The target is an ACT domain-containing protein from the DPANN group.

Target sequence: MSQIEQRFRQFISKSPEIGKCYQEGLINRRSLARYLIKEGIARPNQMEATIAMLRRYQFRKFKKQGIDFFKDIKVNIRDRILILEFEKEKELMKRLQQVIAQTNYDKGDTLKIVIGTAAIKIFIDKENEKAVRDIFGNFKIKKRFDNISELSIIFSEKATDAKGILSTIASELTVNDISLNELLTGAPELLVYLKESNVIKAYEIIKALSNPQ

Starting minibinder sequence: GYVVRLITKEEIARFFGLDVSEVDHPVIRVSRPGAPPSDAVLDIIVENDDDVPVARELAEVAAAR

Co-folded model of the target and the binder:
Amino acid sequence: MSQIEQRFRQFISKSPEIGKCYQEGLINRRSLARYLIKEGIARPNQMEATIAMLRRYQFRKFKKQGIDFFKDIKVNIRDRILILEFEKEKELMKRLQQVIAQTNYDKGDTLKIVIGTAAIKIFIDKENEKAVRDIFGNFKIKKRFDNISELSIIFSEKATDAKGILSTIASELTVNDISLNELLTGAPELLVYLKESNVIKAYEIIKALSNPQ
Amino acid sequence: GYVVRLITKEEIARFFGLDVSEVDHPVIRVSRPGAPPSDAVLDIIVENDDDVPVARELAEVAAAR
């Protein structure tokens, strides 16, 4: 793989809307090559090499298969999620037991925990922020994301082994200018965390996949 | 009570049609007995295998309630 192709793969993964426009004939190959040179993905003296790369490049597409793996999905929204990120420390790990002990599962409280290599992320209902912060005391919050919604996508058993589910969802949201805060997988459920202002649009995009025509 | 289940990297990769190398974390899930897998009350996503034992201990705290 050439350096131009490697850089283009990175560029197009971040800007799938340009790939779609090129594939649909809305922008021509030479125009896209000029744009890539302007953006520094290729050098000015590499115009013909860039055109040749684009001519042979195999784009990833949303695949419409005979069996629609989005058929019969359930989609749920939970508002008022708060994501708190802390540096990973042994004493903070011990205090997670207290957070779990205070969570009221019978009242439908939300708790997701990501134990990362260097950080701990805690996904809670906004109304529980004070209780959680009191437990962690003087540990510094590295990142705090407020006004988050959780979009839960539950796939039917018929969707198992379907390649590209995650990439399809990520591409559709990105093409529609929806940024994600977090994506958590735990079969058969996909949890998408994004700003509250985007959740209705994201829901409509996902539901459109389940009923394309 | 509740039950604790380990959702392996292989299981997640198979369900979503991914290569196992693209899934870098198992999930430890706490749910009610007999509940569908989607009814978890707690998920702990573990990005380092060395943390699986402590994550399981945390899940057992939740399950004991």

All structures here are computed models of the binder with its target, and every binding outcome is a prediction from those models, not a measurement.

The first candidate carries A55M, in the binder's second helix, where alanine only grazes the target's I115. What does this edit do to predicted affinity?

Result: It lowers it, so the starting design stays. Methionine rests against I115, but the binder's I44 loses that residue, its V54 leaves the target's M93, and its D43 loses a salt bridge to the target's K112. The longer side chain probably crowds its neighbors out of place.

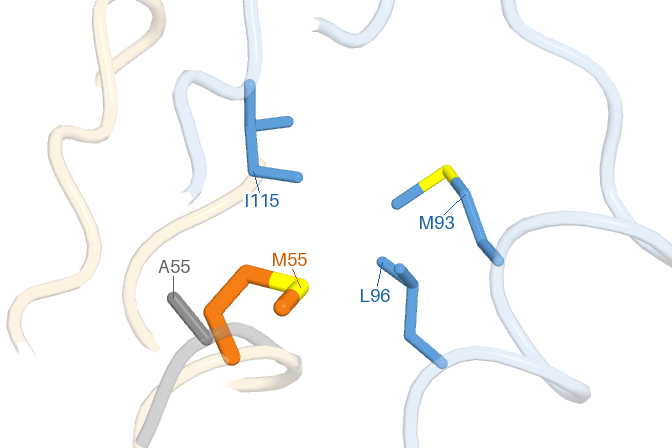
A55M beside the target's M93, L96 and I115, with the old side chain in gray, the new one in orange and target residues in blue. The close-ups each come from a single predicted structure, whose polar contacts are dashed; the text follows the consensus of the predictions, so the two can differ.

Farther along that helix, the binder's V61 lies against the target's Q97. Is the V61S candidate predicted to be better, worse or tied with the best design so far?

Result: Tied, and the edit is not kept. The smaller, polar serine hardly reaches Q97, which suggests that the valine's contact contributes little.

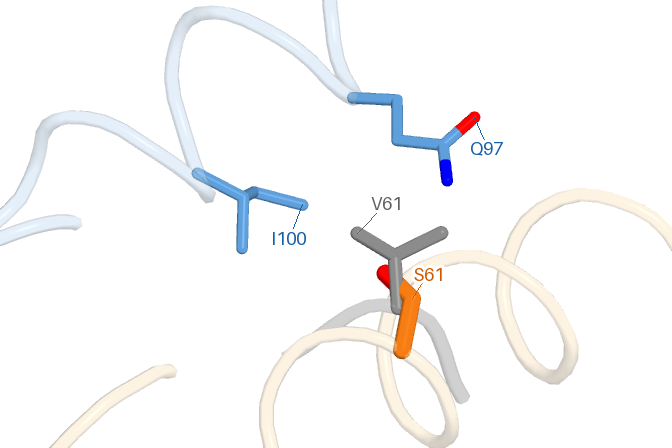
V61S with the target's Q97 and I100.

D43, in the binder's third strand, forms a salt bridge with the target's K112 and a backbone hydrogen bond with I113, but sits near the like charge of E189. Is weaker binding predicted for D43Y?

Result: No, comparable binding is predicted, and aspartate stays. Tyrosine keeps the backbone bond, adds one to the target's L111, leans on K112 and hydrogen-bonds to E189. These gains and the relief of repulsion may offset the lost salt bridge.

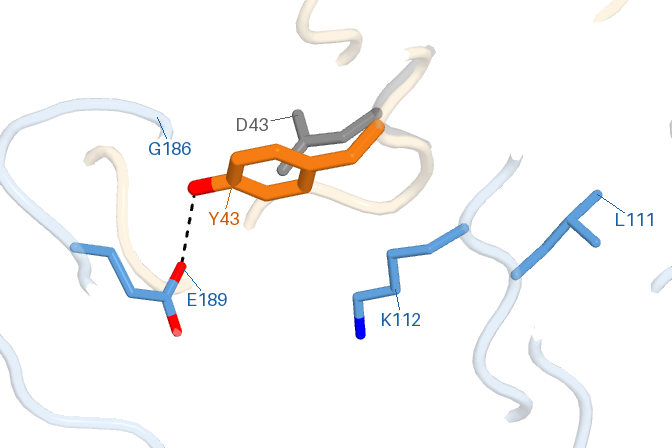
D43Y with the target's L111, K112, G186 and E189.

Next door, the binder's L42 nestles among the target's hydrophobic I100, L111 and I113. Is L42W harmful or helpful?

Result: Harmful, by the prediction, so leucine stays. Tryptophan still touches I100 and L111, reaches the target's T103 and Y105, and hydrogen-bonds to the backbone of D109, but it loses I113. The large ring seems to fit this patch poorly, despite touching more of the target.

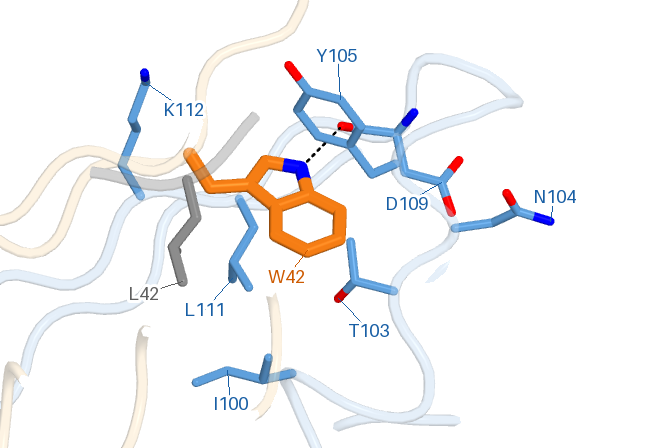
L42W with the target's I100, T103, Y105, D109, L111 and nearby residues.

P33 lies in a binder loop and has no lasting contact with the target. Would P33E strengthen the binder's predicted grip?

Result: Yes, the modeled grip strengthens, and this candidate becomes the best design so far. Glutamate makes no steady contact either, though the binder's I12 now meets the target's G186. The contacts offer no direct explanation; removing proline's rigid ring may let the loop settle differently.

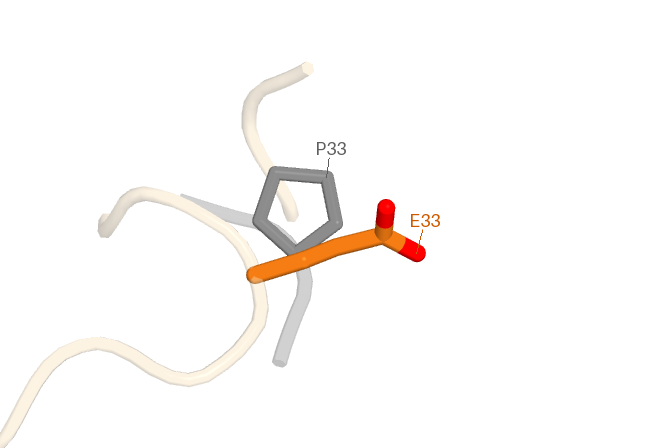
P33E, with no target residue close enough to be drawn.

With P33E in place, the next candidate has L42A, at the binder leucine that contacts the target's I100, L111 and I113. Should this edit be kept when maturing the binder's predicted affinity?

Result: No; it is predicted to undermine binding. Alanine reaches only L111, and the binder's I12 loses the target's G186. The binder's D43 gains a backbone hydrogen bond to L111, but that apparently cannot make up for leaving the hydrophobic patch underfilled.

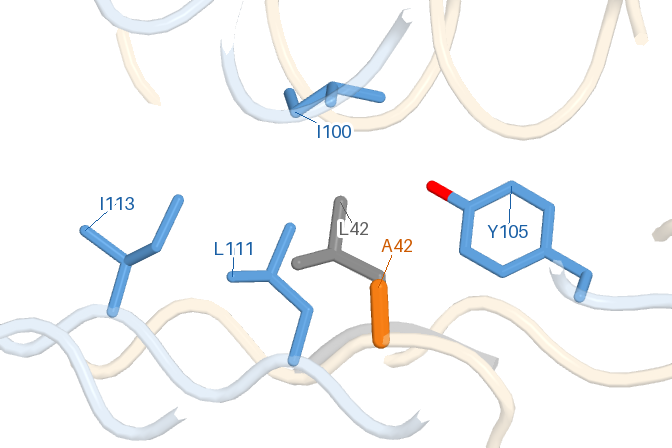
L42A with the target's I100, Y105, L111 and I113.

S38, in the loop leading into the binder's third strand, rests on the target's I154. What does S38G do to predicted affinity?

Result: It raises it, and S38G joins P33E in the best design so far. Glycine only brushes the target's I154 and E189, so added contact does not explain the gain. Glycine allows backbone angles that other residues resist, which may ease the turn into the strand.

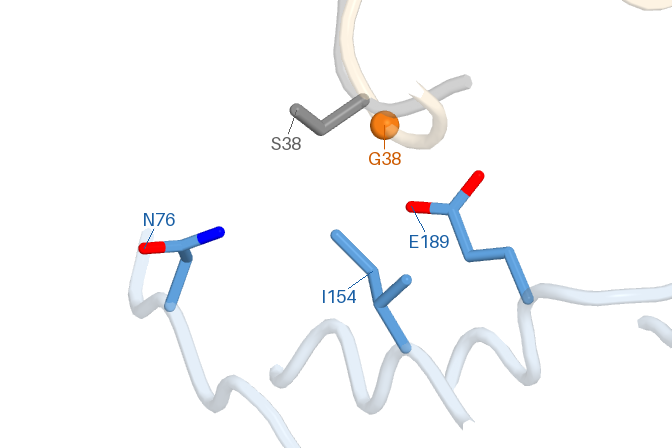
S38G with the target's N76, I154 and E189.

The binder's I44, in the third strand, sits against the target's I113 and I115. Is the I44Y candidate predicted to be better, worse or tied?

Result: Worse, by a wide margin, so isoleucine stays. Tyrosine keeps I113 but loses I115. The binder's R29 exchanges a hydrogen bond to the target's A187 for a salt bridge to E189, while the binder's I12 and R65 lose the target's G186 and Y105, respectively. A long ring with a polar tip probably cannot fit where the compact isoleucine does, and shifts the wider interface.

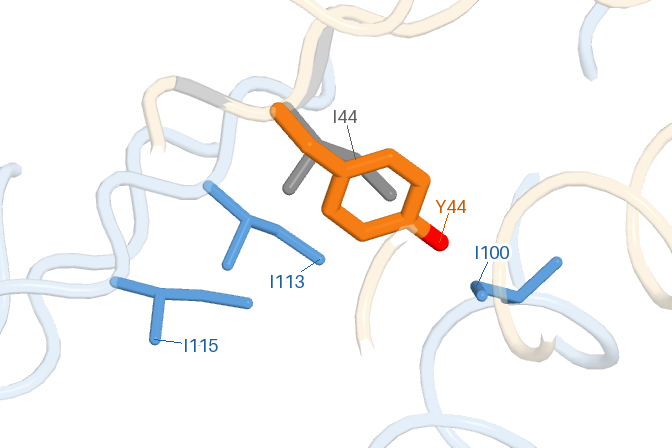
I44Y with the target's I100, I113 and I115.

In the loop after that strand, the binder's N48 makes only glancing contact with the target's I115 and T117. Is the N48E candidate predicted to bind less well than the best design so far?

Result: No, similar binding is expected, and the edit is left out. Glutamate touches and hydrogen-bonds to T117, while the binder's E47 gains a bond to that residue's backbone and loses the target's V114. The new polar bonds may do little more than replace bonds to water.

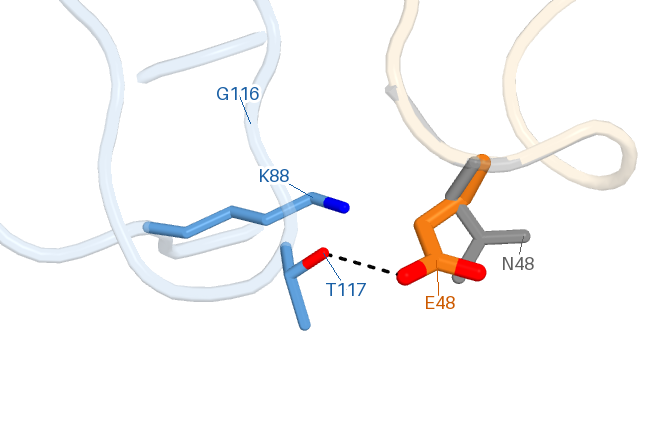
N48E with the target's K88, G116 and T117.

Another candidate carries L42F, replacing the binder leucine that lies among the target's I100, L111 and I113. Is the edit harmful or helpful?

Result: Very harmful in the prediction, and it is dropped. Phenylalanine touches the same residues, and the binder's R29 gains a salt bridge to the target's E189, so the contacts do not explain the loss. With tryptophan and alanine also faring worse, the likely requirement is leucine's size and branched shape, beyond hydrophobicity alone.

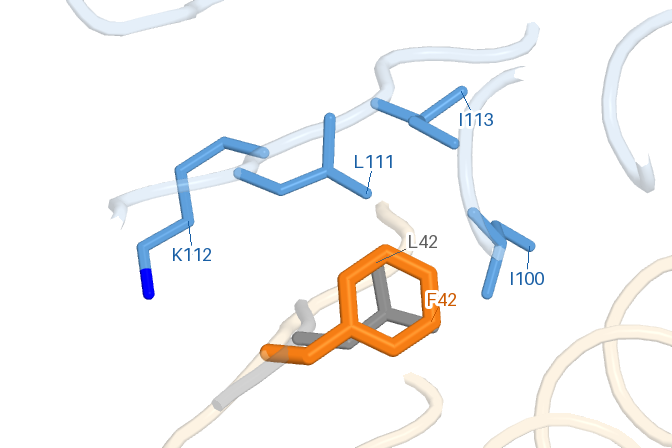
L42F with the target's I100, L111, K112 and I113.

E22 sits in the loop after the binder's first helix, without any steady hold on the target. Would E22P strengthen the predicted grip?

Result: No, the modeled grip weakens, and glutamate stays. Proline has no steady contact either. The binder's I12 loses the target's G186, and the binder's R29 gives up its bond to the target's A187 while pairing with E189. The effect looks indirect, perhaps because proline constrains the loop and displaces nearby parts of the binder.

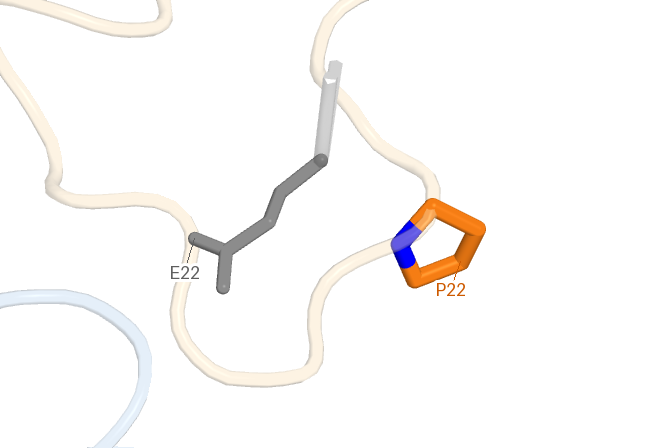
E22P, with the old binder laid onto the new pose and no target residue close enough to be drawn.

F16, in the binder's first helix, fits against the target's F155, I165, L166, T185 and A187. Should F16L be included to improve predicted affinity?

Result: It is optional; predicted binding seems unaffected, and phenylalanine is retained. Leucine holds on to L166 and T185 only, but forms a backbone hydrogen bond with the target's K163. The binder's F15 gains the target's L190, and its R29 pairs with E189. This region appears able to adjust around a smaller hydrophobic side chain.

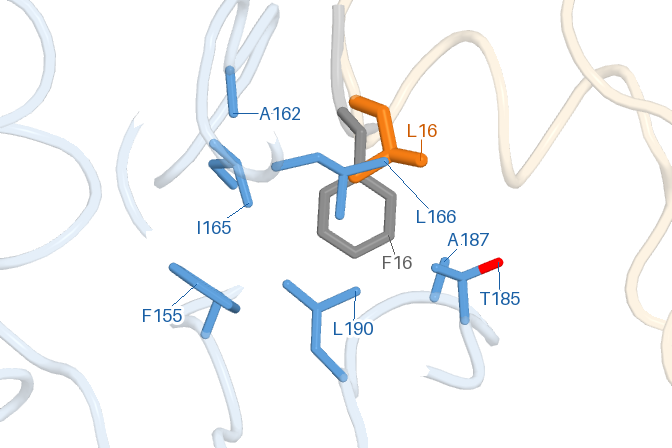
F16L with the target's F155, I165, L166, T185, A187 and nearby residues.

P26, in the binder's second strand, makes no persistent contact with the target. What does P26S do to predicted affinity?

Result: It raises it, and the best design so far now carries P26S, P33E and S38G. Serine also stays clear of the target, but the binder's H25 and E47 gain hydrogen bonds to the backbones of the target's T185 and T117, respectively. The binder's Y2, F16 and E47 lose their packing against the target's Y105, T185 and V114, in that order. Serine restores the backbone NH that proline lacks, which may suit the strand and help position H25.

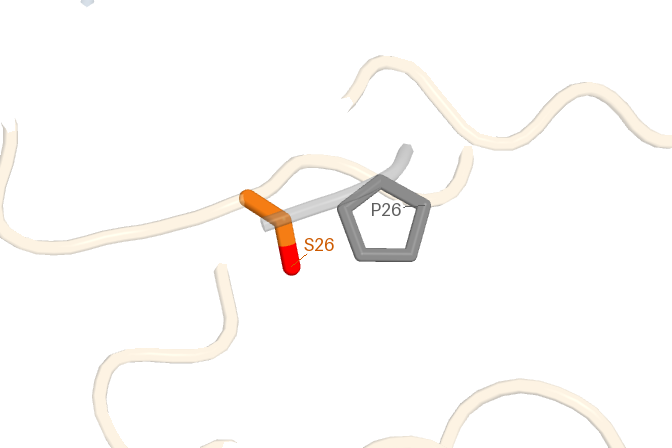
P26S, with no target residue near enough to be shown.

The next candidate has E22D, shortening the binder's loop glutamate that has no steady target contact. Is it predicted to be better, worse or tied?

Result: Tied, so it is not adopted. Aspartate makes no steady contact, and the binder's I12 loses the target's T185 at no evident cost. Unlike proline, aspartate preserves both the charge and the backbone's freedom, either of which could explain the tolerance.

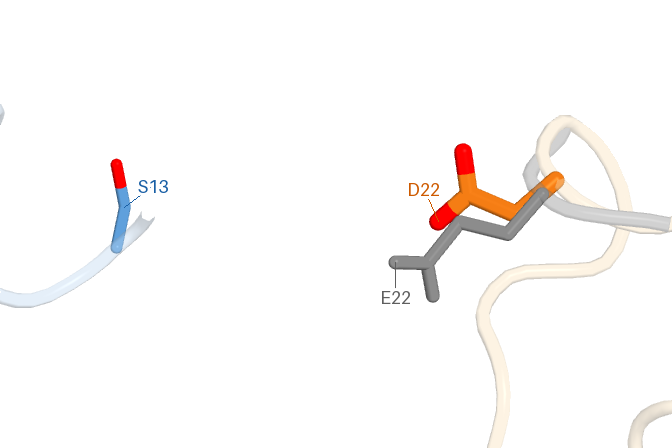
E22D with the target's S13.

V54, in the binder's second helix, contacts the target's M93. Is weaker binding expected from V54Y?

Result: No, about the same binding is predicted, and valine stays. Tyrosine keeps the contact and hydrogen-bonds to the backbone of M93, while the binder's L42 loses the target's I113. There seems to be room for a ring here, though gain and loss may cancel.

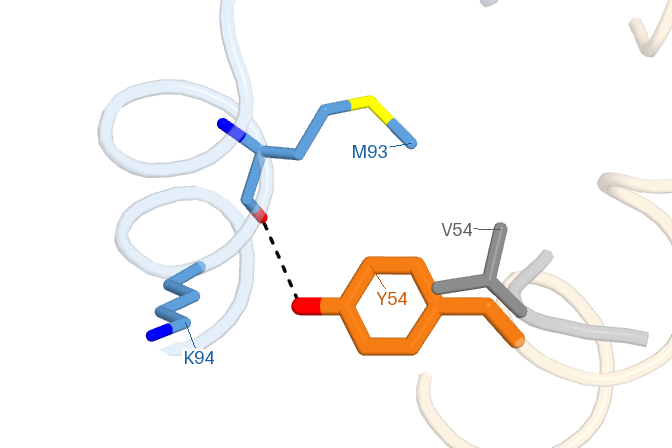
V54Y with the target's M93 and K94.

The binder's loop residue E47 shares a backbone hydrogen bond with the target's I115, rests on G116 and bonds to the backbone of T117. Is E47Q harmful or helpful?

Result: Neither, according to the prediction, and the edit is not carried forward. Glutamine, similar in shape but neutral, reproduces all these contacts. The negative charge therefore appears dispensable.

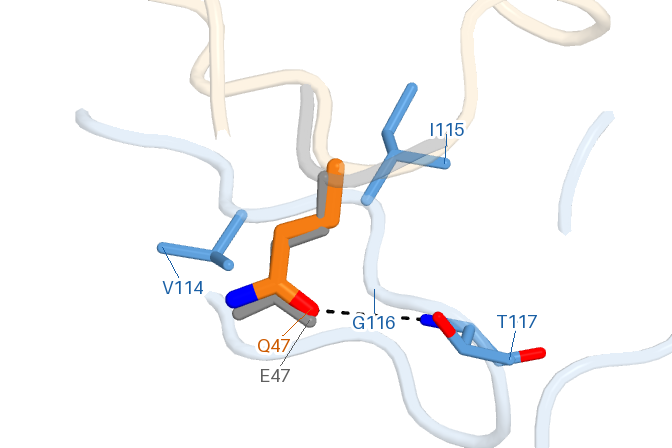
E47Q with the target's V114, I115, G116 and T117.

A40, in the loop just before the binder's third strand, scarcely touches the target's K112. Would A40E strengthen the modeled grip?

Result: No, predicted binding stays roughly where it was, and alanine remains. Glutamate forms a salt bridge with K112, but the binder's D43 loses its own, and the new charge lies near the target's acidic E189. Amid other small shifts, the binder's R29 pairs with E189. The edit seems mainly to hand K112 from one partner to another.

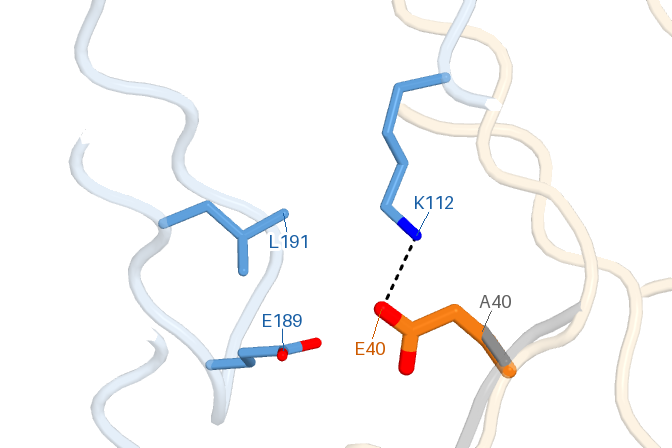
A40E with the target's K112, E189 and L191.

A further candidate carries V54I, at the binder's helix valine that lies against the target's M93. Should it go into a design being refined for predicted affinity?

Result: It is optional; predicted binding seems unchanged, and the edit is not kept. Isoleucine maintains the M93 contact, and the binder's I7 picks up the target's G186. As with tyrosine, extra bulk appears to be accepted here without reward.

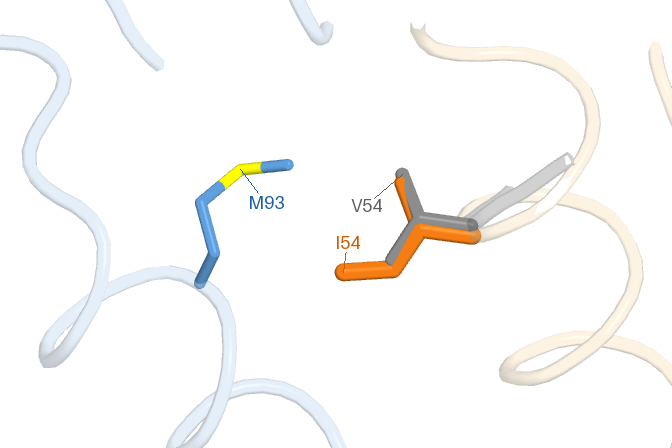
V54I with the target's M93.

The best design overall combines P26S, P33E and S38G. It is predicted to bind far better than the starting design, and its interface is modeled with confidence.

Final sequence: GYVVRLITKEEIARFFGLDVSEVDHSVIRVSREGAPPGDAVLDIIVENDDDVPVARELAEVAAAR

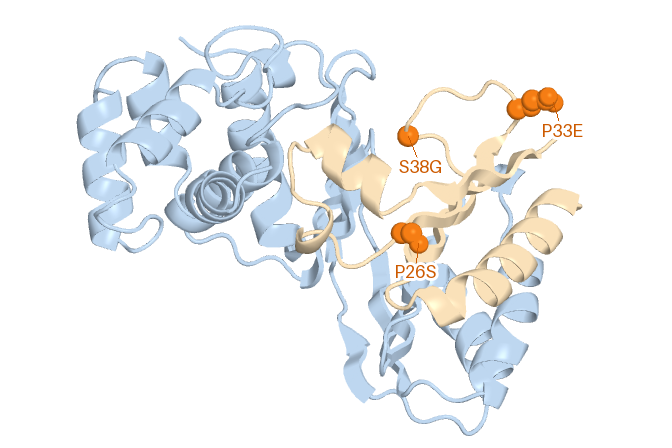
The whole final complex, with the target in pale blue, the binder in pale orange and the side chains that differ from the start as orange spheres.

For this target, the predictions favor a binder strand that pairs with the target's backbone at I113 and I115, through binder positions 43, 45 and 47. The most demanding side chains tested lie on that strand: leucine at 42, against the target's I100, L111 and I113, and isoleucine at 44, against I113 and I115. Aromatic rings are disfavored at both positions, as is shrinking 42 to alanine.

Alongside, the binder's second helix lays V54 and L58 against the target's M93, L96, Q97 and I100. Position 54 accepts larger residues and 61 accepts serine, but the models prefer a small alanine to methionine at 55. In the first helix, F15 and F16 cover the target's surface around F155, L166 and A187, with leucine also tolerated at 16. The binder's R29 hydrogen-bonds to the target's backbone at G186 and A187, and its R32 and D51 pair with the target's D106 and K88, though none of these was edited. Adding or removing charge at binder positions 40, 43, 47 and 48 makes little predicted difference.

The predicted gains all come from positions with little or no target contact, probably through the binder's backbone shape. The models favor serine at 26 and glutamate at 33 in place of proline, glycine at 38, and keeping proline out of position 22, all around a strand whose snug hydrophobic contacts are left intact.